Mutating a nanobody against a Herbaspirillum chemotaxis protein

The target is a chemotaxis protein from Herbaspirillum, possibly a single domain of it: MNLADAITKHAGWKVKLRTAIRRKAPVDAASIAQDNCCELGQWLHGEGRISYGSKPEFEAVVECHKQFHVEAGKVAALINAGQFDEAEKSLGSDGAYNAASNAVCTEILHLRQAVG

The starting nanobody, numbered sequentially rather than by an antibody scheme, is: QVQLVESGGGSVQAGGSLRLSCAASGSIFSTYLMGWYRQAPGKQRELVAAILNPRVIIYADFVKGRFTISRDNAKNTVYLQMNSLKPEDTAVYYCKATYISPSRRRRRYAYWGQGTQVTVSS

Here is the predicted structure of the unmutated complex.
Amino acid sequence: MNLADAITKHAGWKVKLRTAIRRKAPVDAASIAQDNCCELGQWLHGEGRISYGSKPEFEAVVECHKQFHVEAGKVAALINAGQFDEAEKSLGSDGAYNAASNAVCTEILHLRQAVG
Amino acid sequence: QVQLVESGGGSVQAGGSLRLSCAASGSIFSTYLMGWYRQAPGKQRELVAAILNPRVIIYADFVKGRFTISRDNAKNTVYLQMNSLKPEDTAVYYCKATYISPSRRRRRYAYWGQGTQVTVSS
């Protein structure tokens, strides 16, 4: 994975969660809540850390990505609890999910700028 | 197979506090989404709170900071600390454990306790 791909992979989460809501399909909330189970998370805790781990911008990505997975985990918990209307509401533009998602994108762009 | 046993219910005056406990049997407690639901007479059962882990907790809007859910994986127990109780909190409170199988064919398994009565007097 490279930094250009990271934002695209991250942006796919909202679609995945909305699809699960629409289908009323259970999701693996335990894995979704972890910051090391998705493709970006594996990179951040592996090759990405080797390449960029000394940069403060890298740690900023790690922190906001961890918080994003907390918020995604809450949406997943709502889905699994059968609270589909609340899950859809929590994906709304003014919610904590979107704030956390935008922070991930912002910090990836900062890291990308810092490493040229 | 999971069995859930609630305790800690009872009668209390408005403004009072109760702590509910739910003891779970089973070997994979830490993987469960644990929740508290309530049902007042003539009403549908509604979510009160759920916890996956200490960072992933959801509360119903009516809780408004009055209740706190927590879990102790070593004791296979989930708790609901209920403060500032109101008469409208009167209900049977049910513990629920939800397990989602990790396979591609994800199946939802849900287990319910028998409930514990909470009565809040004016």

All structures and binding outcomes here are computed predictions, not measurements.

Q: The binder's CDR2 residue V56 rests on target V70, G73 and K74, while I57 grazes K74 and I58 meets A77 and L78. With V56Y, I57Q and I58F, does the binder hold on any differently?

A: Yes, its predicted hold is far weaker, and no reliable pose emerges. The aromatic rings may be too bulky against this helix, though the three mutations cannot be separated. The starting design remains the incumbent, the best so far and the parent of the next mutant.

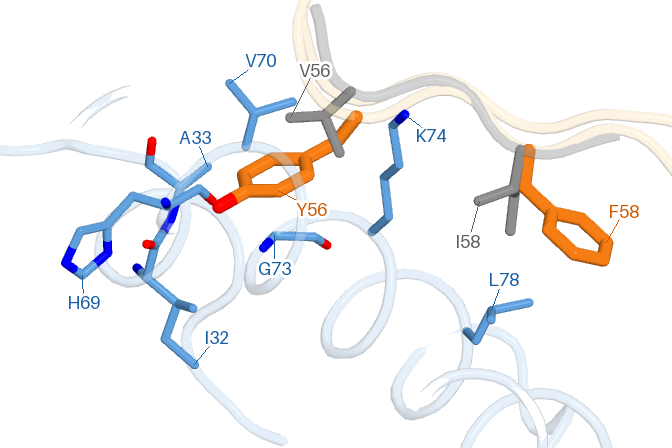
V56Y and I58F laid onto the earlier pose near target V70, G73, K74 and L78, with old side chains gray, new ones orange and target residues blue. Dashes in these pictures mark polar contacts in a single prediction; the description keeps to bonds found in a majority of the models.

Q: What affinity change is expected from V56S alone, which replaces the valine lying on target V70, G73 and K74?

A: A large predicted decrease, with no dependable pose. Target G73 has no side chain, so it probably leaves a shallow hollow that valine fills and the smaller, polar serine cannot.

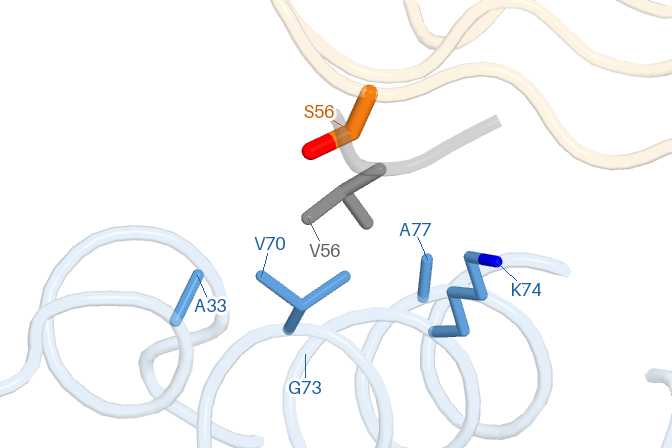
V56S beside target V70, G73 and K74.

Q: Binder I58 touches target A77 and L78. In CDR3, I100 touches target P26 and N80, and P102 has no lasting contact. How should the I58V, I100V, P102S mutant rank against the incumbent?

A: Above it in predicted binding, so all three mutations carry forward. V58 now meets target K74 and L78, V100 meets P26 and V27, and S102 brushes D28. Binder L33 loses target A81, and binder R106 loses P26 and V27. Smaller side chains may seat more easily, but no single mutation can take the credit.

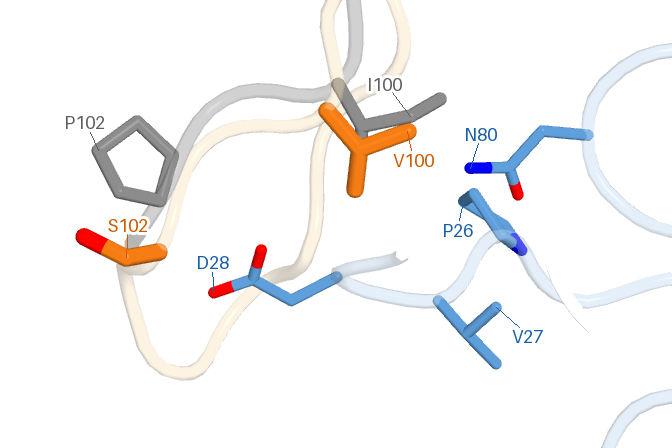
I100V and P102S near target P26, V27, D28 and N80.

Q: CDR2's R55 leans on target V70, close to the similarly charged K66. Does R55E change the binder's hold?

A: Not really; predicted binding is about the same, and arginine stays. E55 still touches target V70, and binder V100 adds contact with D28. Reversing the charge brings no clear benefit, which suggests that the repulsion costs little.

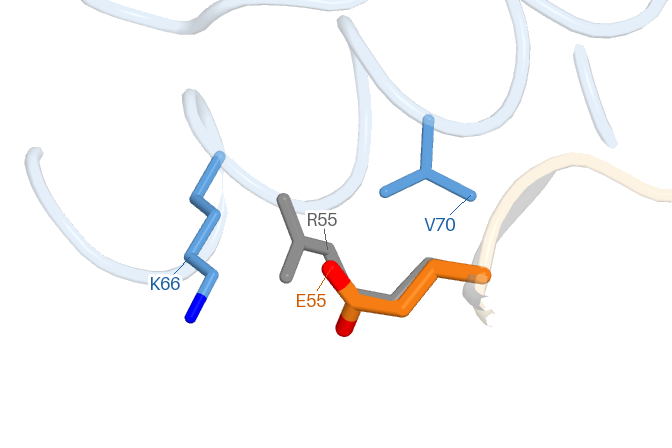
R55E beside target K66 and V70.

Q: CDR2's L52 sits against target A29 and A30. What is the expected affinity change for L52E?

A: A large decrease is predicted. E52 only grazes target A29, probably because a charge is poorly accommodated against alanine methyl groups. Binder D61 gains a salt bridge to target K89, and binder K96 replaces Y37 in hydrogen bonding to the target's A81 backbone, but these shifts do not compensate.

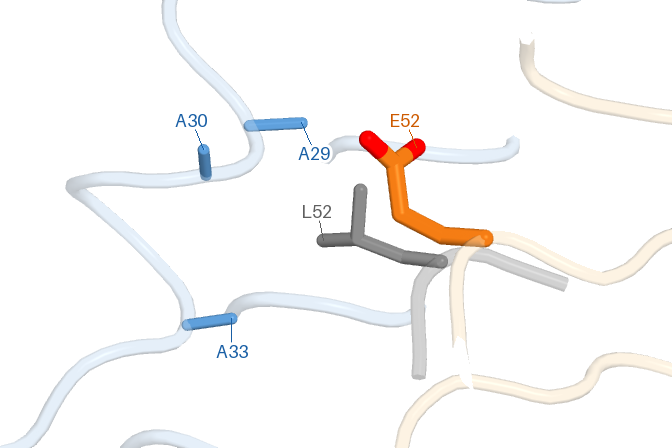
L52E near target A29, A30 and A33.

Q: CDR1's L33 contacts target A77 and N80, R55 contacts target V70, and CDR3's R108 contacts target P26. Where does a mutant with L33I, R55Y and R108Y rank?

A: Below the incumbent in modelled binding. Those contacts persist, while I33 adds target A29 and Y108 hydrogen bonds to the N80 backbone. However, binder Y37 loses its hydrogen bond to target A81, and L52 leaves target A29. The interface may be seated less well, though the responsible mutation is unclear.

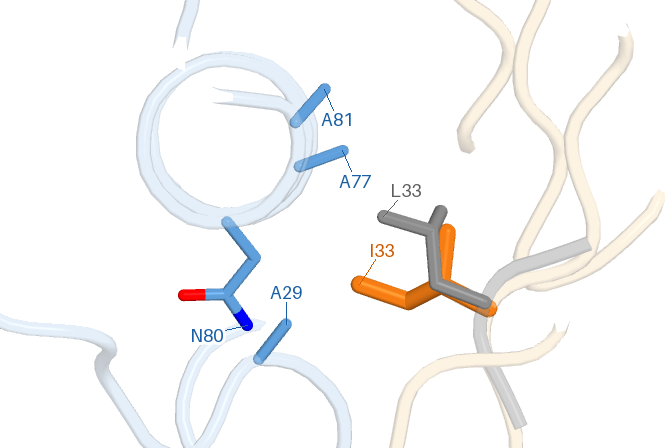
L33I among target A29, A77, N80 and A81.

Q: If L52Y replaces the leucine on target A29 and A30, does the binder grip any differently?

A: Not appreciably in the prediction, so leucine stays. Y52 touches target A29 and A77 and hydrogen bonds to N80, while binder V56 loses target V70, among other shifts. The site seems to tolerate this uncharged ring, with gains and losses roughly cancelling.

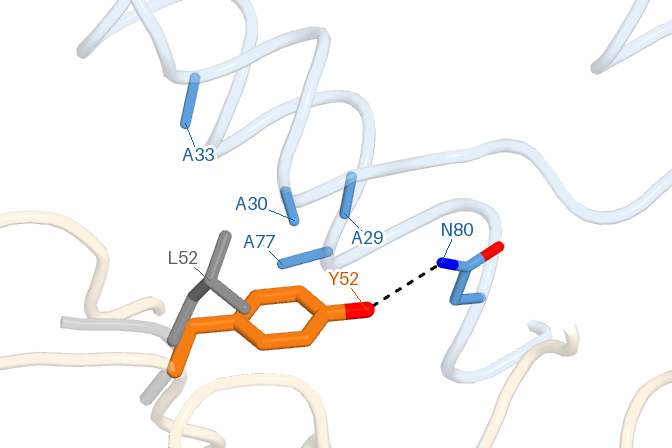
L52Y near target A29, A30, A77 and N80.

Q: Binder V100 lies against target P26 and V27. What should V100A do to affinity?

A: An increase is predicted, and this mutant becomes the incumbent. A100 keeps both contacts, and in this design binder S102 hydrogen bonds to target D28. A lone methyl group may let CDR3 settle closer to the target loop.

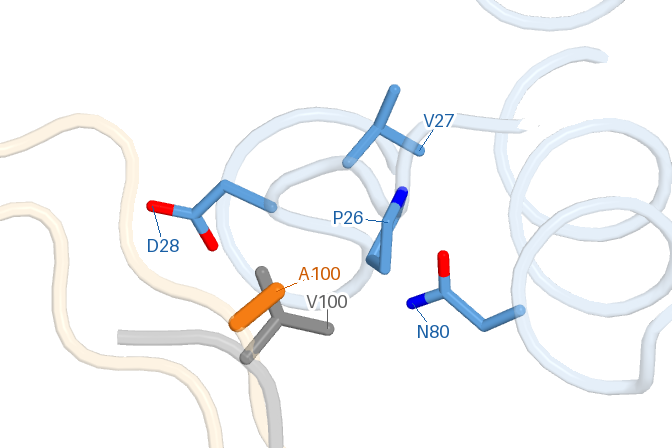
V100A beside target P26, V27 and D28.

Q: Binder L33 touches target A77 and N80, I57 skims target K74, and S102 hydrogen bonds to target D28. How do L33Y, I57G and S102F together compare with the incumbent?

A: They rank far below it in predicted binding, without a credible pose. Phenylalanine cannot make serine's side-chain hydrogen bond, tyrosine may crowd the helix, and glycine may loosen CDR2. Any of these could contribute.

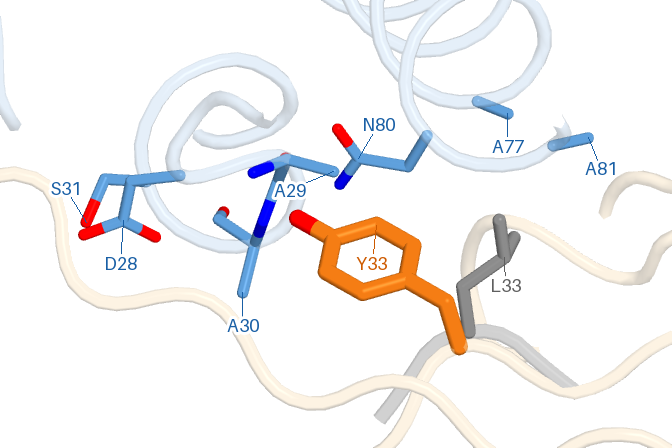
L33Y laid onto the earlier pose near target A29, A77, N80 and A81.

Q: Does the hold change with R55L, which removes the positive charge beside target K66 and V70?

A: Not really; the modelled hold is much as before, and the incumbent stands. L55 keeps the contact with target V70. Arginine, glutamate and leucine all manage this, so the tip of the side chain seems to matter little.

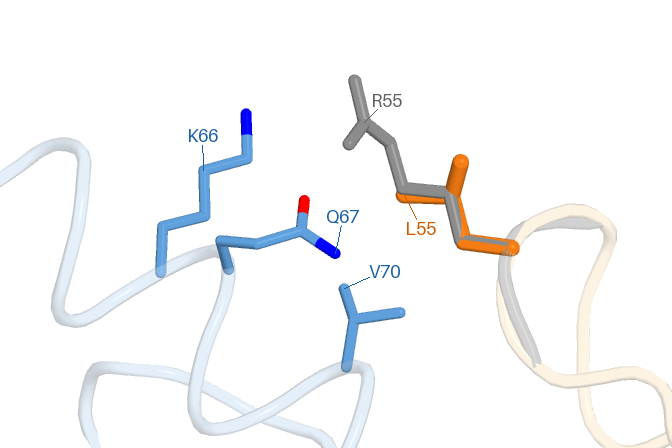
R55L near target K66, Q67 and V70.

Q: Binder R55 touches target V70, A100 touches P26 and V27, and S102 bonds to D28. What affinity change is expected from R55V, A100F and S102D?

A: A predicted decrease. V55 retains target V70 and F100 spans P26, V27 and D28, but D102 makes no stable contact. Repulsion between the new aspartate and target D28 is plausible, although the bulk of F100 could also displace the loop.

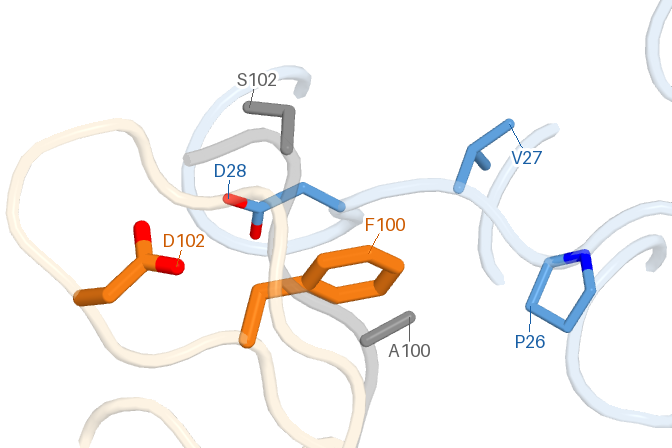
A100F and S102D beside target P26, V27 and D28.

Q: Binder L52 still rests on target A29 and A30. Where does L52E rank now that the incumbent carries A100?

A: Far below the incumbent in predicted binding, this time with no reliable pose. The repeated result supports the idea that this nonpolar patch disfavors a negative charge.

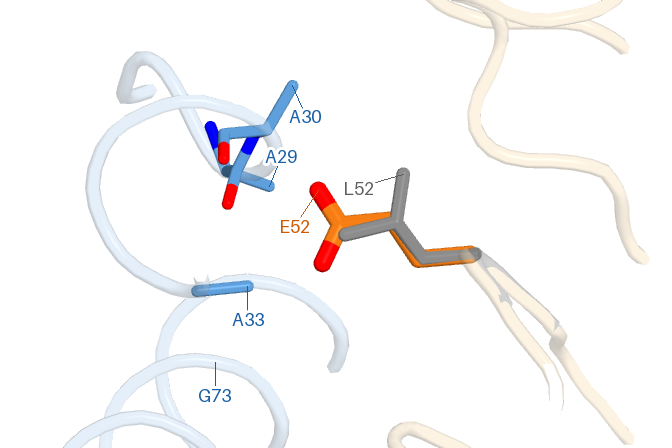
L52E laid onto the earlier pose near target A29, A30 and A33.

Q: In CDR2, N53 brushes target A33, V56 covers V70, G73 and K74, and V58 covers K74, A77 and L78. Do N53T, V56P and V58Q alter the hold?

A: Yes, the computed hold is far weaker, and the binder cannot be placed with confidence. Proline may distort the loop, and glutamine brings a polar amide to a largely nonpolar surface, but their effects are not isolated.

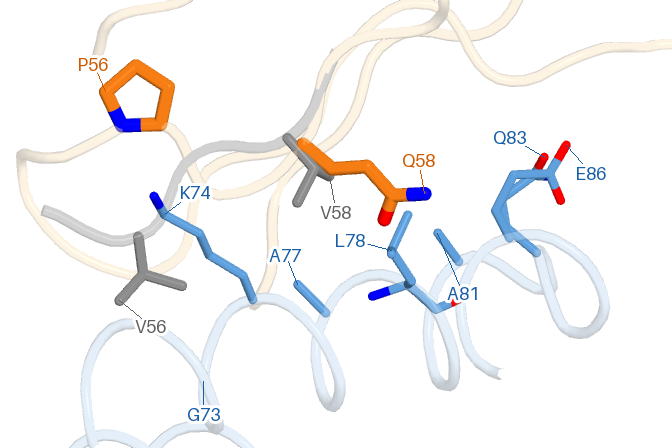
V56P and V58Q laid onto the earlier pose near target G73, K74, A77 and L78.

Q: Binder L52 meets target A29 and A30, A100 meets P26 and V27, and S101 skims D28. What is the expected effect of L52W, A100N and S101H on affinity?

A: A large predicted drop, with no trustworthy pose. Tryptophan may exceed the space that accepts tyrosine, or asparagine may spoil alanine's close fit. A role for histidine cannot be excluded.

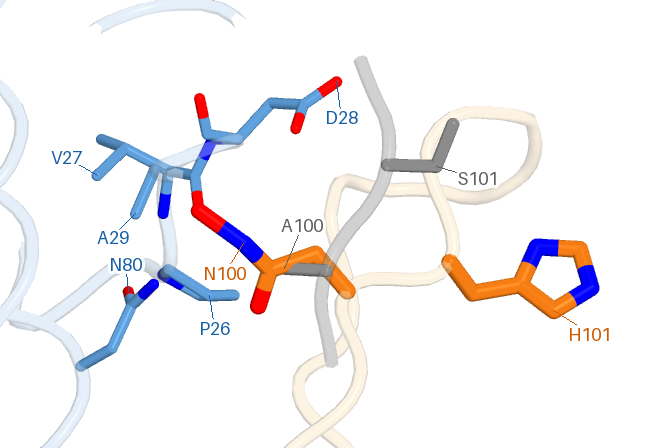
A100N and S101H near target P26, V27 and D28.

Q: How should L33E, replacing the leucine against target A77 and N80, rank against the incumbent?

A: Far below it in modelled binding, and no convincing pose is found. Glutamate would probably have to shed water here without a positive partner to offset the cost.

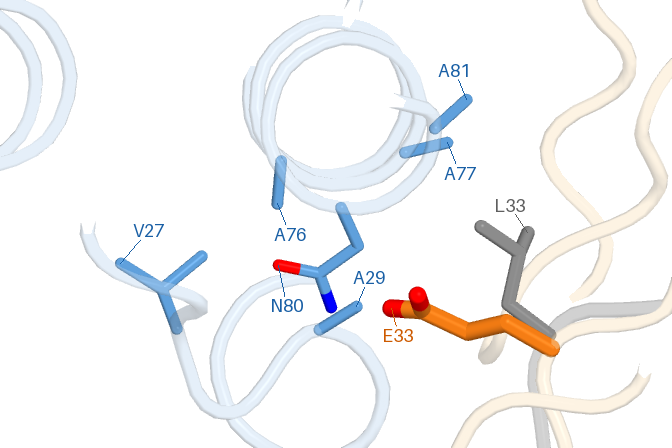
L33E laid onto the earlier pose near target A77, N80 and A81.

Q: Binder V58 nestles against target K74, A77 and L78. With V58H, does the binder hold on differently?

A: Yes, it is predicted to lose much of its hold, and its placement becomes uncertain. Both isoleucine and valine are accommodated here, so histidine's broad, polar ring probably suits the helix less well than a branched aliphatic group.

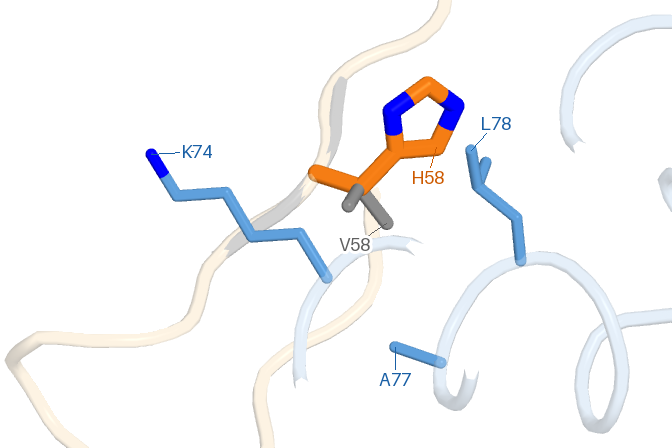
V58H laid onto the earlier pose beside target K74, A77 and L78.

Q: Binder L33 lies on target A77 and N80, S101 grazes D28, and R108 touches P26. What affinity change should follow L33P, S101N and R108K?

A: A large computed decrease, without a dependable pose. Proline is a reasonable suspect because it removes leucine's reach and constrains the backbone, but the other mutations may contribute.

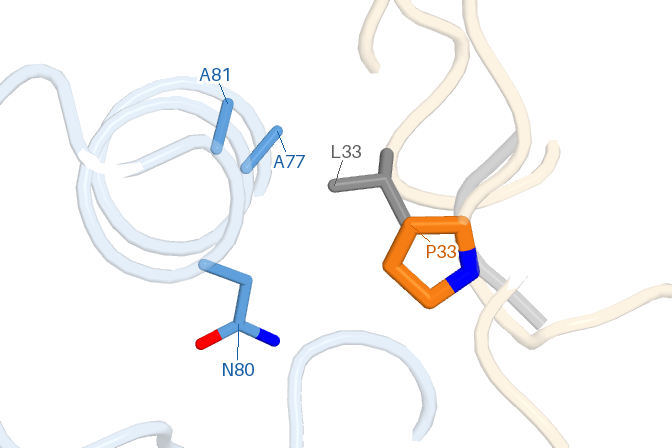
L33P laid onto the earlier pose beside target A77, N80 and A81.

Q: CDR3's T98 makes only glancing contact with target N80. Where does T98S rank?

A: About level with the incumbent in predicted binding, so threonine stays. S98 has no persistent target contact, suggesting that the original touch contributes little.

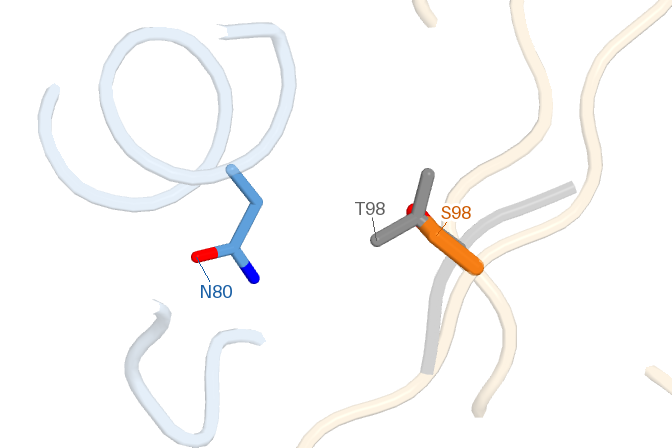
T98S near target N80.

Q: Does L33I alone, changing the leucine on target A77 and N80 to its isomer, affect the hold?

A: Yes, the predicted hold is far weaker. I33 keeps both contacts and adds target A29, so the contacts do not explain the loss. Branching nearer the backbone may strain the fit.

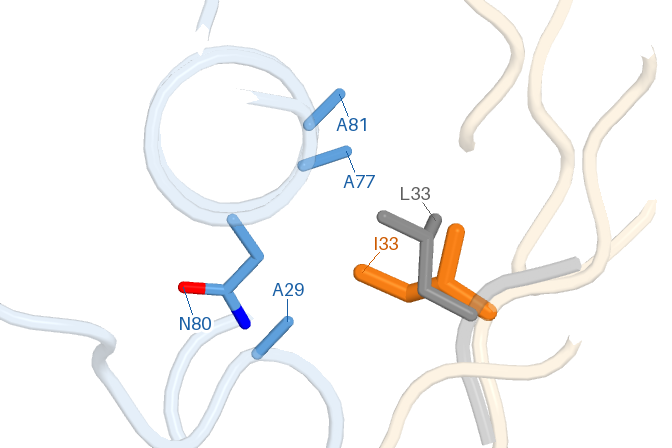
L33I beside target A29, A77, N80 and A81.

The best design carries I58V, I100A and P102S, and is predicted to bind far better than the start, with a confidently modelled interface: QVQLVESGGGSVQAGGSLRLSCAASGSIFSTYLMGWYRQAPGKQRELVAAILNPRVIVYADFVKGRFTISRDNAKNTVYLQMNSLKPEDTAVYYCKATYASSSRRRRRYAYWGQGTQVTVSS

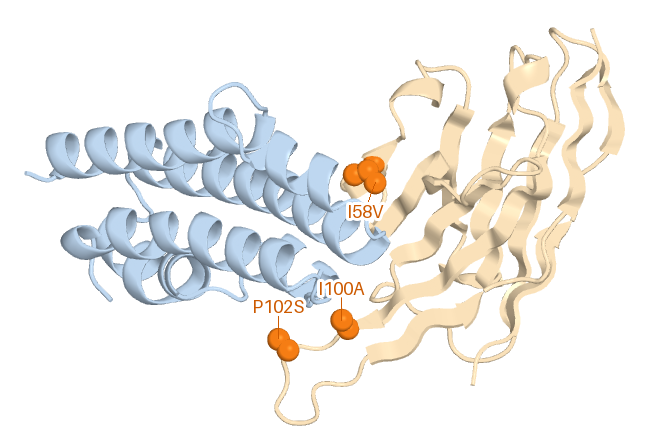
The final complex, with the target pale blue, the binder pale orange and the side chains that differ from the start as orange spheres.

Q: What does this target want from a binder?

A: The predictions favor closely fitting nonpolar side chains along the target helix from V70 to A81. On the binder, that means valine at 56 over target G73, a branched aliphatic residue such as valine at 58 against target L78, and leucine at 33 against target A77 and N80, where even isoleucine fares badly. Binder position 52, facing target A29 and A30, accepts leucine or tyrosine. The framework's Y37 and L47 also contact target A81, but neither is tested by mutation.

Against the target loop from P26 to D28, the predictions favor small CDR3 residues: alanine at 100 and probably a hydrogen-bonding serine at 102, a position never changed alone. Binder positions 55 and 98 tolerate the single mutations tried without benefiting. Predicted binding argues against glutamate at 33 or 52, serine at 56 and histidine at 58. Aromatic rings or proline at 33 and 56, and bulk at 100, also look unfavorable, though that evidence comes mainly from combined mutations.